A protein surface that mixes leucine and isoleucine side chains with arginines and exposed backbone poses an awkward problem: a binder has to cover the hydrocarbon without leaving the polar groups short of partners. That was the situation on this NUDIX domain-containing protein from Rhodobacterales, where a nanobody (VHH) lay across a stretch of β-sheet and the end of the C-terminal helix. All the structures and binding outcomes here came from prediction, and none was measured.

Target sequence: MIYKACPVALHPDGAPRRVPVFEHPLAGLQLVKGTVRAGEDPTRAAARELFEESGLETRAAIPLGQSDGIVAGERWHFALCRIAPPVRERWQHHCADDGGHLFKFHWIALDEPSDLPAPFDAALAQMRALL

Starting nanobody: EVQLVESGGGLVQAGGSLRLSCVASGITANRLVMAWYRQPPGNERDWVATITPRNKQYADSVKGRFTVSRDNAKNTLYLQMNSLEPEDTATYYCWDFFYDIWGQGTLVTVSS

Predicted starting complex, target first:
Amino acid sequence: MIYKACPVALHPDGAPRRVPVFEHPLAGLQLVKGTVRAGEDPTRAAARELFEESGLETRAAIPLGQSDGIVAGERWHFALCRIAPPVRERWQHHCADDGGHLFKFHWIALDEPSDLPAPFDAALAQMRALL
Amino acid sequence: EVQLVESGGGLVQAGGSLRLSCVASGITANRLVMAWYRQPPGNERDWVATITPRNKQYADSVKGRFTVSRDNAKNTLYLQMNSLEPEDTATYYCWDFFYDIWGQGTLVTVSS
């Protein structure tokens, strides 16, 4: 079983509820997620991955739930991450983990249809169900 | 102005039950995410339970024994604690995600 952490980072403006997505130069549109390290608390892993991939700093995080239905053989832990204002509506972040790629971030409405491909469309649906 | 006030703590024997309350004031109707935490003596504050409009989530150590609920008309969050164990001894805090505020805490002591 591989454990993944998926931060649910809500835009501080509140309504509509928005979460960050990024354009990976090689892999397309994605949500932030990453592997939970051995011995690491999954909620802390979600905040860590959010910072590493997006640069967003988490002021508070709580567990929301988990799902085994996103990717076969993986358990995804979802954590709600509070982001302190002000935040930019679009930004770029260099992420060294994926071979040194520049990720282009923007916000999408949590409750609207999205262009996210699998498995991220399923992850977004799980975020809705847990909130 | 915005305040959370916990109550319902006390001394109980192992196997017993308590219901904690957290009354919120100054919080608007869009209170969507709240949580219970606990701080055992000499230890860090640990997450216990989360409640959202659509879901409830529990720490593994309390799953099946504790139930979180909310009465929006009374602006009150509850934690029903059953089958209490000495390891549940802690100060229990409620917390509001959006306002990032804590209550003062209520002490629960579970004797063996």

Numbering runs sequentially along each chain rather than following an antibody scheme. In the starting model, the nanobody's framework residues Tyr37 and Trp47 rested on target Ile62 and Pro63. CDR2 reached target Leu64 and the helix end around Leu130 and Leu131, while CDR3 covered Ile62, Leu80 and Arg82. Each variant was built on the best design so far, called the reference, and compared with it. Mutated positions always belong to the nanobody.

The first variant, Arg54→Gln/Phe97→Trp, sent computed binding sharply down. In CDR2, Gln54 stayed against target Leu131 and added a hydrogen bond to the backbone of Arg128. In CDR3, Phe97 had touched target Ile62, Leu80, Cys81 and Arg82, whereas tryptophan retained only Leu80 and Arg82. The larger ring may have fitted poorly, but losing the arginine could also have mattered. Neither mutation was kept.

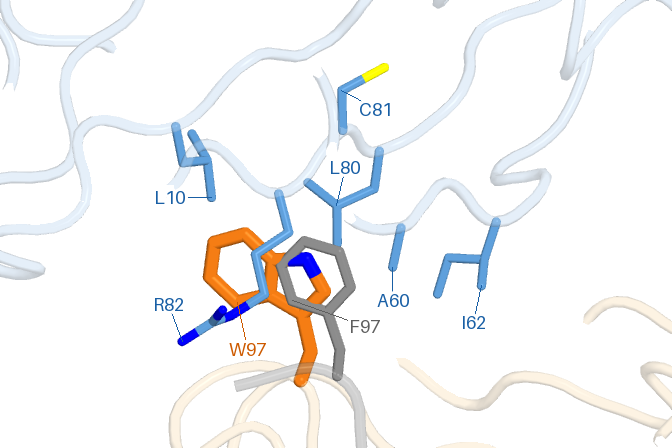
Phe97→Trp near target Ile62, Leu80 and Arg82, with the old side chain in gray, the new one in orange and target residues in blue. Throughout, dashed lines are the polar contacts of just the one model drawn; the text goes by what most predictions agree on, which may be fewer bonds.

With Val33→Ala/Phe97→Tyr, computed binding went up. Val33 in CDR1 had leaned on target Leu80, and alanine only grazed Leu80 and Ile62. Tyr97 lay against target Leu80 and Arg82, giving up Ile62 and Cys81, and the backbones of both Tyr97 and neighboring Phe98 now hydrogen-bonded to Arg82. Trimming position 33 may have let CDR3 settle differently, although the two mutations were not tested separately. This became the reference.

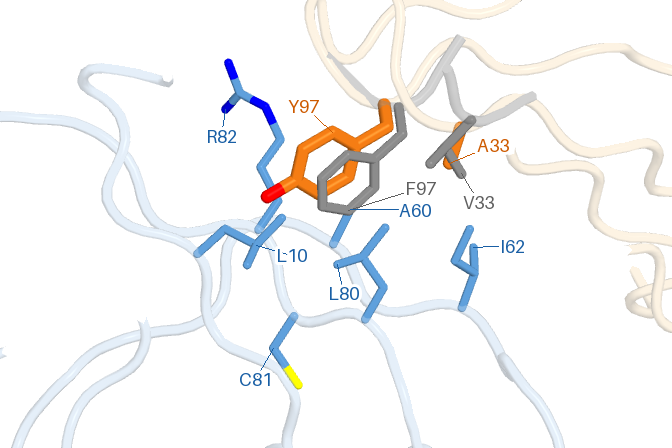
Phe97→Tyr and Val33→Ala, with target Ile62, Leu80, Cys81 and Arg82.

Gln57→Val, alone in CDR2, also raised computed binding. Both side chains contacted target Leu64 and Gly65, so the gain did not come from a new partner. A compact nonpolar group plausibly suited the leucine better than a flexible amide, which is costly to strip of water. Val57 joined Ala33 and Tyr97 in the reference.

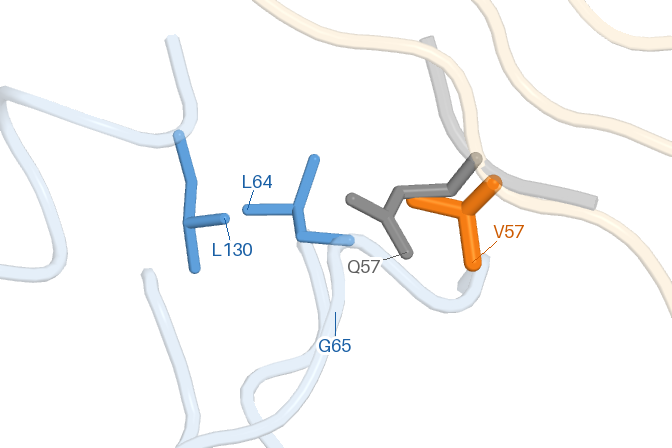
Gln57→Val beside target Leu64, Gly65 and Leu130.

Computed binding fell steeply for Ala33→Thr/Thr52→Ile/Pro53→Gln/Asp100→Trp. The complex could not be modelled reliably, so only the old contacts offered clues. Thr52 had hydrogen-bonded to the backbone of target Leu130, and Asp100 had formed salt bridges with target Arg59 and Arg82. An isoleucine side chain cannot make that hydrogen bond, and tryptophan carries no charge. Either loss could have hurt, as could the changes at the lightly engaged positions 33 and 53. The variant was dropped.

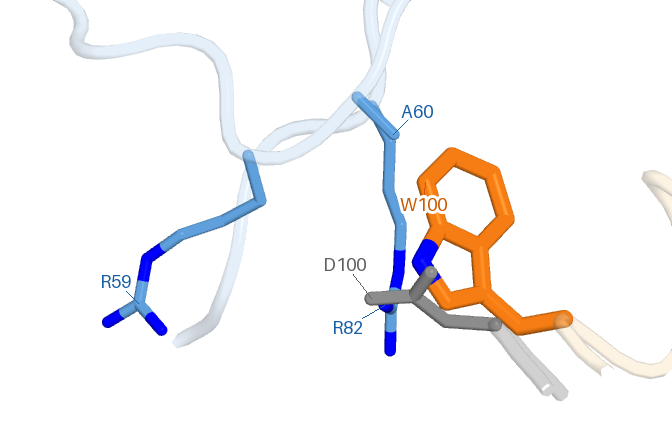
Asp100→Trp with target Arg59, Ala60 and Arg82.

Trp95→Leu/Tyr97→Val brought computed binding down. Trp95 had covered target Ala60 and Ile62, while leucine merely brushed Ile62. Val97 touched target Ile62 and Leu80 and kept the backbone hydrogen bond to Arg82, but lacked the tyrosine's packing against that arginine and against Leu10, which it also reached in the reference. The salt bridge from Asp100 to Arg82 disappeared too. Two aliphatic side chains apparently covered this face less well than two aromatic ones, and both rings stayed in the reference.

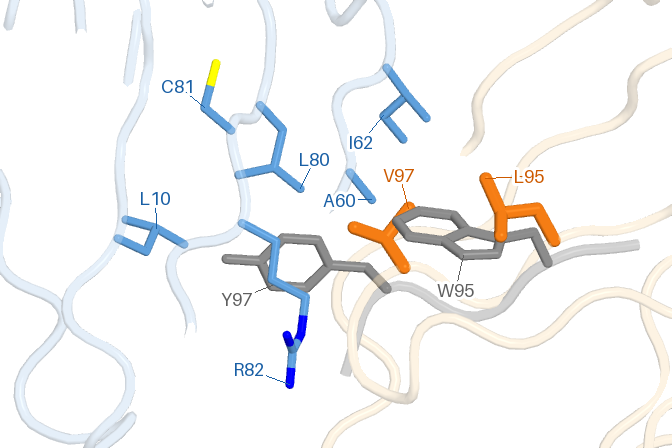
Tyr97→Val and Trp95→Leu over target Ala60, Ile62, Leu80 and Arg82.

Tyr97→Thr by itself produced a large drop in computed binding. Threonine preserved the backbone hydrogen bond but packed only against target Ile62, leaving Leu10, Leu80 and Arg82 without the ring. Asp100 again lost its salt bridge to Arg82, along with its packing there. This suggested that the tyrosine both covered nonpolar surface and helped position the arginine for the aspartate. Threonine was not kept.

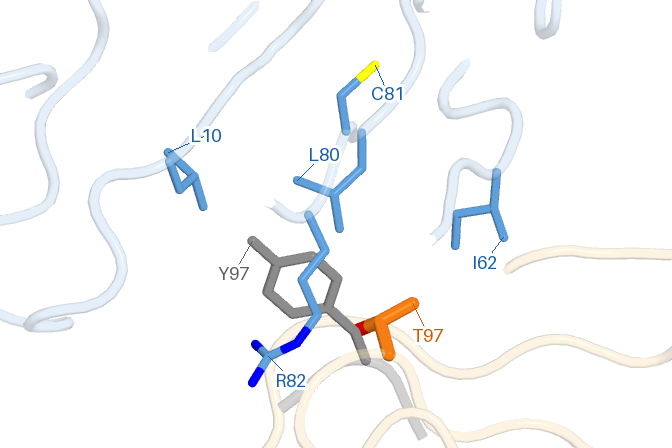
Tyr97→Thr with target Leu10, Ile62, Leu80 and Arg82.

For Tyr97→Glu, computed binding likewise went far down. Glutamate made its own salt bridge to target Arg82 and retained the backbone hydrogen bond and the Leu80 contact, but it lost the packing against Leu10 and Arg82. Elsewhere, nanobody Arg54 came close to the like-charged target Arg17. The new ion pair was probably poor compensation for removing a ring and placing a carboxylate beside a leucine. Tyr97 remained.

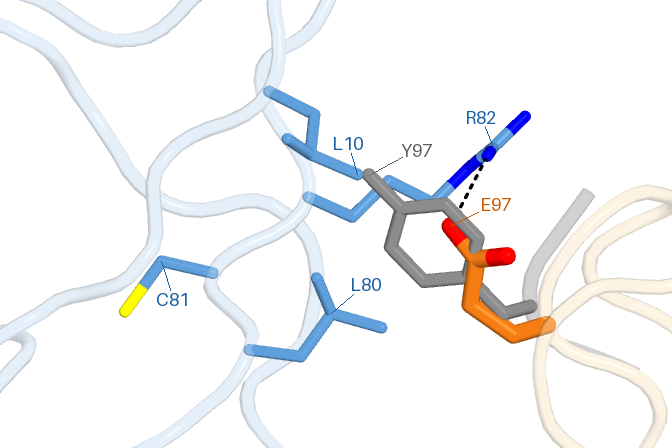
Tyr97→Glu with target Leu10, Leu80, Cys81 and Arg82.

Thr28→Ala/Pro53→Val left computed binding about level. Position 28 in CDR1 had no consistent contact with the target in either form, and valine at 53 skimmed target Leu131 much as proline had. A backbone-to-backbone hydrogen bond appeared between nanobody Arg54 and Leu131, with no evident net benefit. The reference was unchanged.

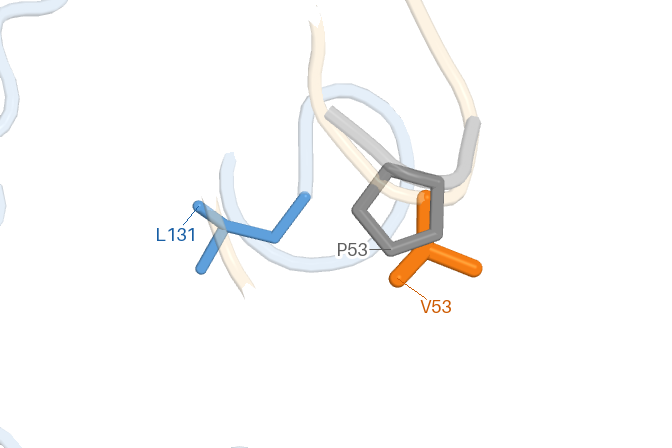
Pro53→Val next to target Leu131.

Thr52→Leu/Pro53→Tyr/Trp95→Met/Asp100→Glu lowered computed binding substantially. In CDR2, Leu52 contacted target Leu64 and Leu131 but forfeited the hydrogen bond to Leu130. Tyr53 found no lasting partner, and nanobody Asn55 came away from Leu130. In CDR3, Met95 still covered target Ala60 and Ile62, and Glu100 still paired with Arg59 and Arg82, while Tyr97 traded its backbone hydrogen bond with Arg82 for a bond to the Cys81 backbone. A loosened hold on the helix end was one plausible cause, but no single mutation could be blamed, and none was retained.

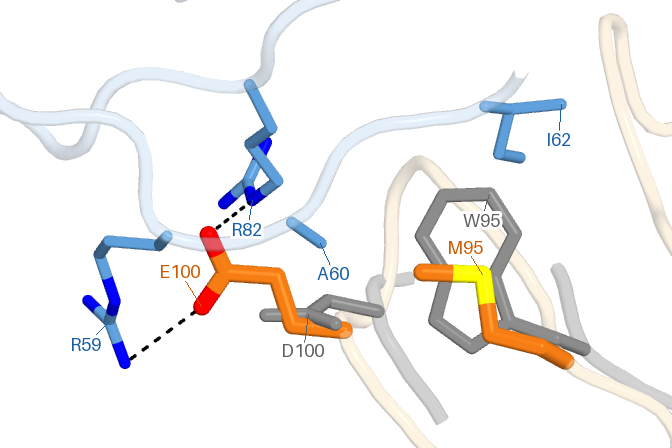
Asp100→Glu and Trp95→Met with target Arg59, Ala60, Ile62 and Arg82.

Computed binding went down with Tyr99→Lys in CDR3. The tyrosine had made only glancing contact with target Arg82, and lysine had no persistent contact at all, so the contacts explained little. Positive charge near an arginine-bearing surface may have been unfavorable, or the ring may have supported the loop. The reference kept Tyr99.

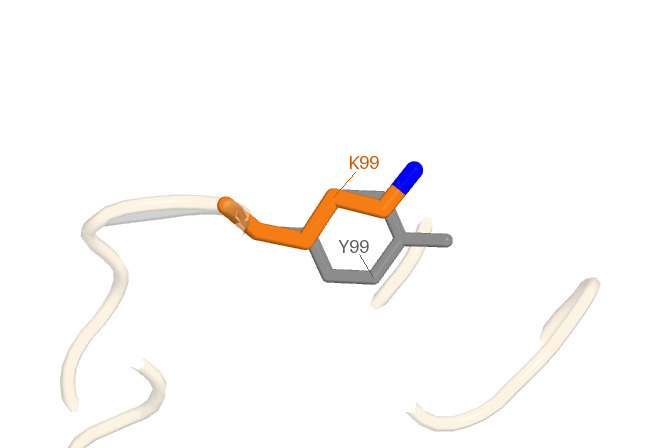
Tyr99→Lys, with no target residue near enough to be drawn.

Arg54→His/Val57→Leu/Tyr97→Arg/Phe98→Leu gave a large fall in computed binding. No dependable arrangement of the two proteins emerged. In the reference, Arg54 had lain along target Ala129 and Leu131, Val57 against Leu64 and Gly65, and the Phe98 backbone had bonded to Arg82. Replacing the Tyr97 ring with a positive charge beside that arginine was a likely liability, though the other mutations may have contributed. All were discarded.

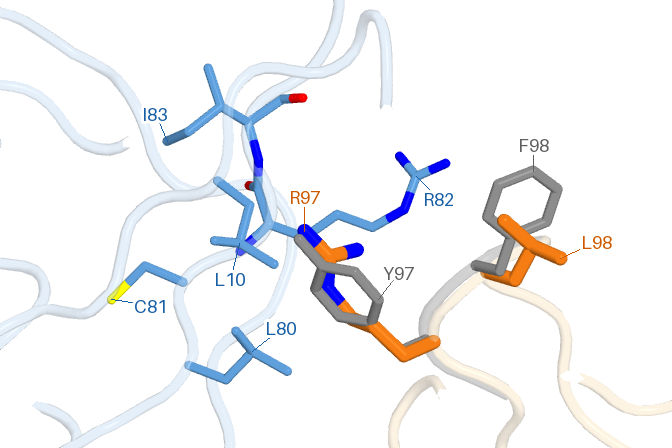
Tyr97→Arg and Phe98→Leu near target Leu10, Leu80 and Arg82, with the variant laid onto the earlier design's pose.

Under Thr50→Glu/Arg54→Lys/Tyr97→Phe/Tyr99→Phe, computed binding dropped heavily, and the binding geometry was again uncertain. The changes at 54, 97 and 99 were chemically conservative. Thr50 in CDR2, however, had sat against target Ile62 and hydrogen-bonded to the Pro63 backbone, a setting that seemed ill suited to a longer, charged side chain. That remained a suspicion, and the variant was set aside.

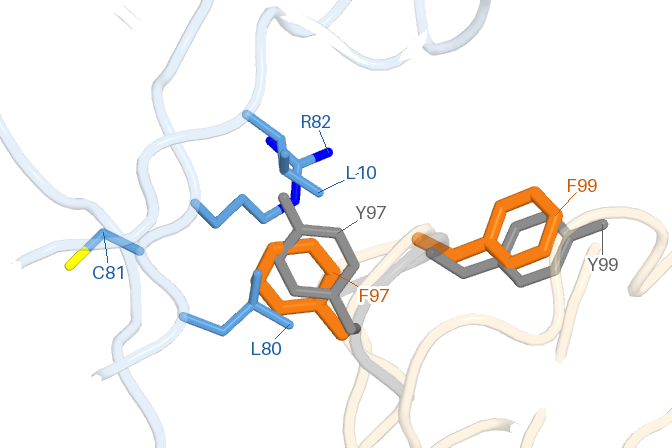
Tyr97→Phe and Tyr99→Phe with target Leu10, Leu80, Cys81 and Arg82.

Pro53→Ile/Arg54→Gly/Tyr97→Ser/Tyr99→His took computed binding a long way down. With no trustworthy model of the complex, the new contacts were unknown. Glycine removed the side chain that had met target Ala129 and Leu131, and serine removed the ring over Leu80 and Arg82, so both ends of the interface may have suffered. The lighter contacts at 53 and 99 were altered as well. Nothing was carried forward.

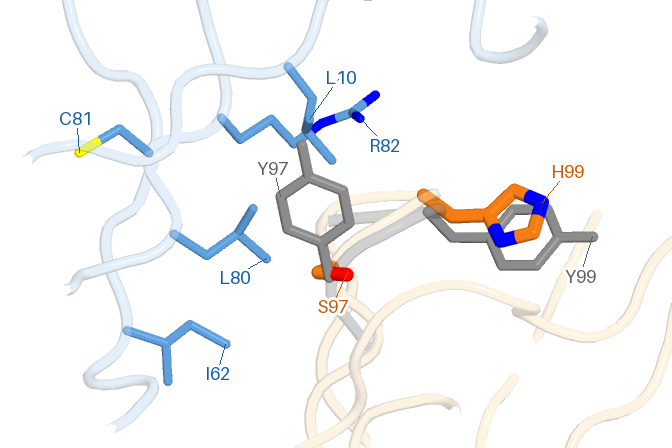
Tyr97→Ser and Tyr99→His with target Leu10, Ile62, Leu80 and Arg82.

Ala29→Gly made essentially no difference to computed binding. Neither residue at this CDR1 position engaged the target consistently, so removing the methyl group cost no contact. The reference stood.

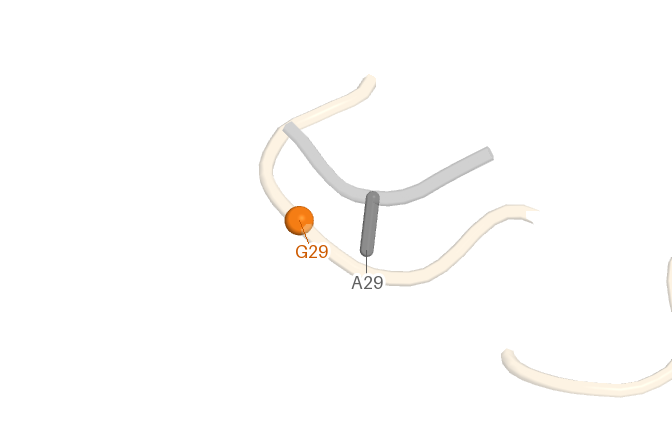
Ala29→Gly, with no target residue within drawing range.

For Ala29→Gly/Arg31→Leu/Pro53→Val/Phe98→His, computed binding went up. Positions 29 and 31 in CDR1 stayed clear of the target, Val53 only brushed Leu131, and His98 made the same backbone hydrogen bond to Arg82 as phenylalanine. Nanobody Arg54 gained the backbone bond to Leu131 seen earlier with Val53. Since Gly29 and Val53 had each appeared in neutral variants, Leu31, His98 or the combination was the likelier source of the gain. Removing the charge of Arg31 might have eased the approach to the target's arginines, but the contacts did not settle it. All four mutations entered the reference.

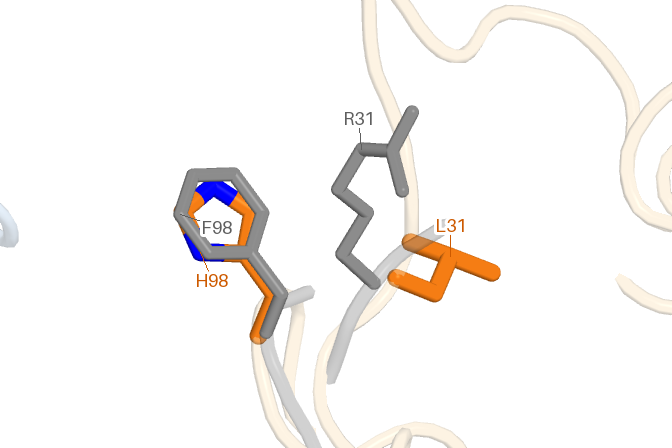
Phe98→His and Arg31→Leu, with no target residue close enough to be shown.

That design was the best overall, carrying Ala29→Gly/Arg31→Leu/Val33→Ala/Pro53→Val/Gln57→Val/Phe97→Tyr/Phe98→His. Its computed binding was far above that of the start, and its interface was predicted with confidence.

Final nanobody: EVQLVESGGGLVQAGGSLRLSCVASGITGNLLAMAWYRQPPGNERDWVATITVRNKVYADSVKGRFTVSRDNAKNTLYLQMNSLEPEDTATYYCWDYHYDIWGQGTLVTVSS

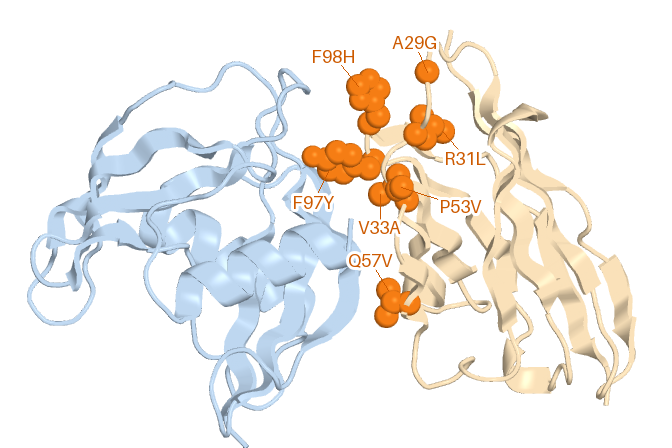
The final complex, with the target in pale blue, the nanobody in pale orange and side chains that differ from the start as orange spheres.

The predictions favored broad aromatic coverage of this target's sheet: Tyr97 over target Leu80 and Arg82, Trp95 over Ala60 and Ile62, and framework Tyr37 and Trp47 against Ile62 and Pro63. Around target Arg82, the favored arrangement combined backbone hydrogen bonds from positions 97 and 98 with an acidic side chain at 100. Small nonpolar residues suited position 57, beside target Leu64, and apparently position 33. The best model also kept small hydroxyl side chains at 50 and 52 for the target backbone at Pro63 and Leu130, with Arg54 along the helix end, although these positions were never varied alone. The predictions argued against small or charged replacements at 97 and against lysine at 99, and they gave reason for caution with bulky replacements of either CDR2 threonine.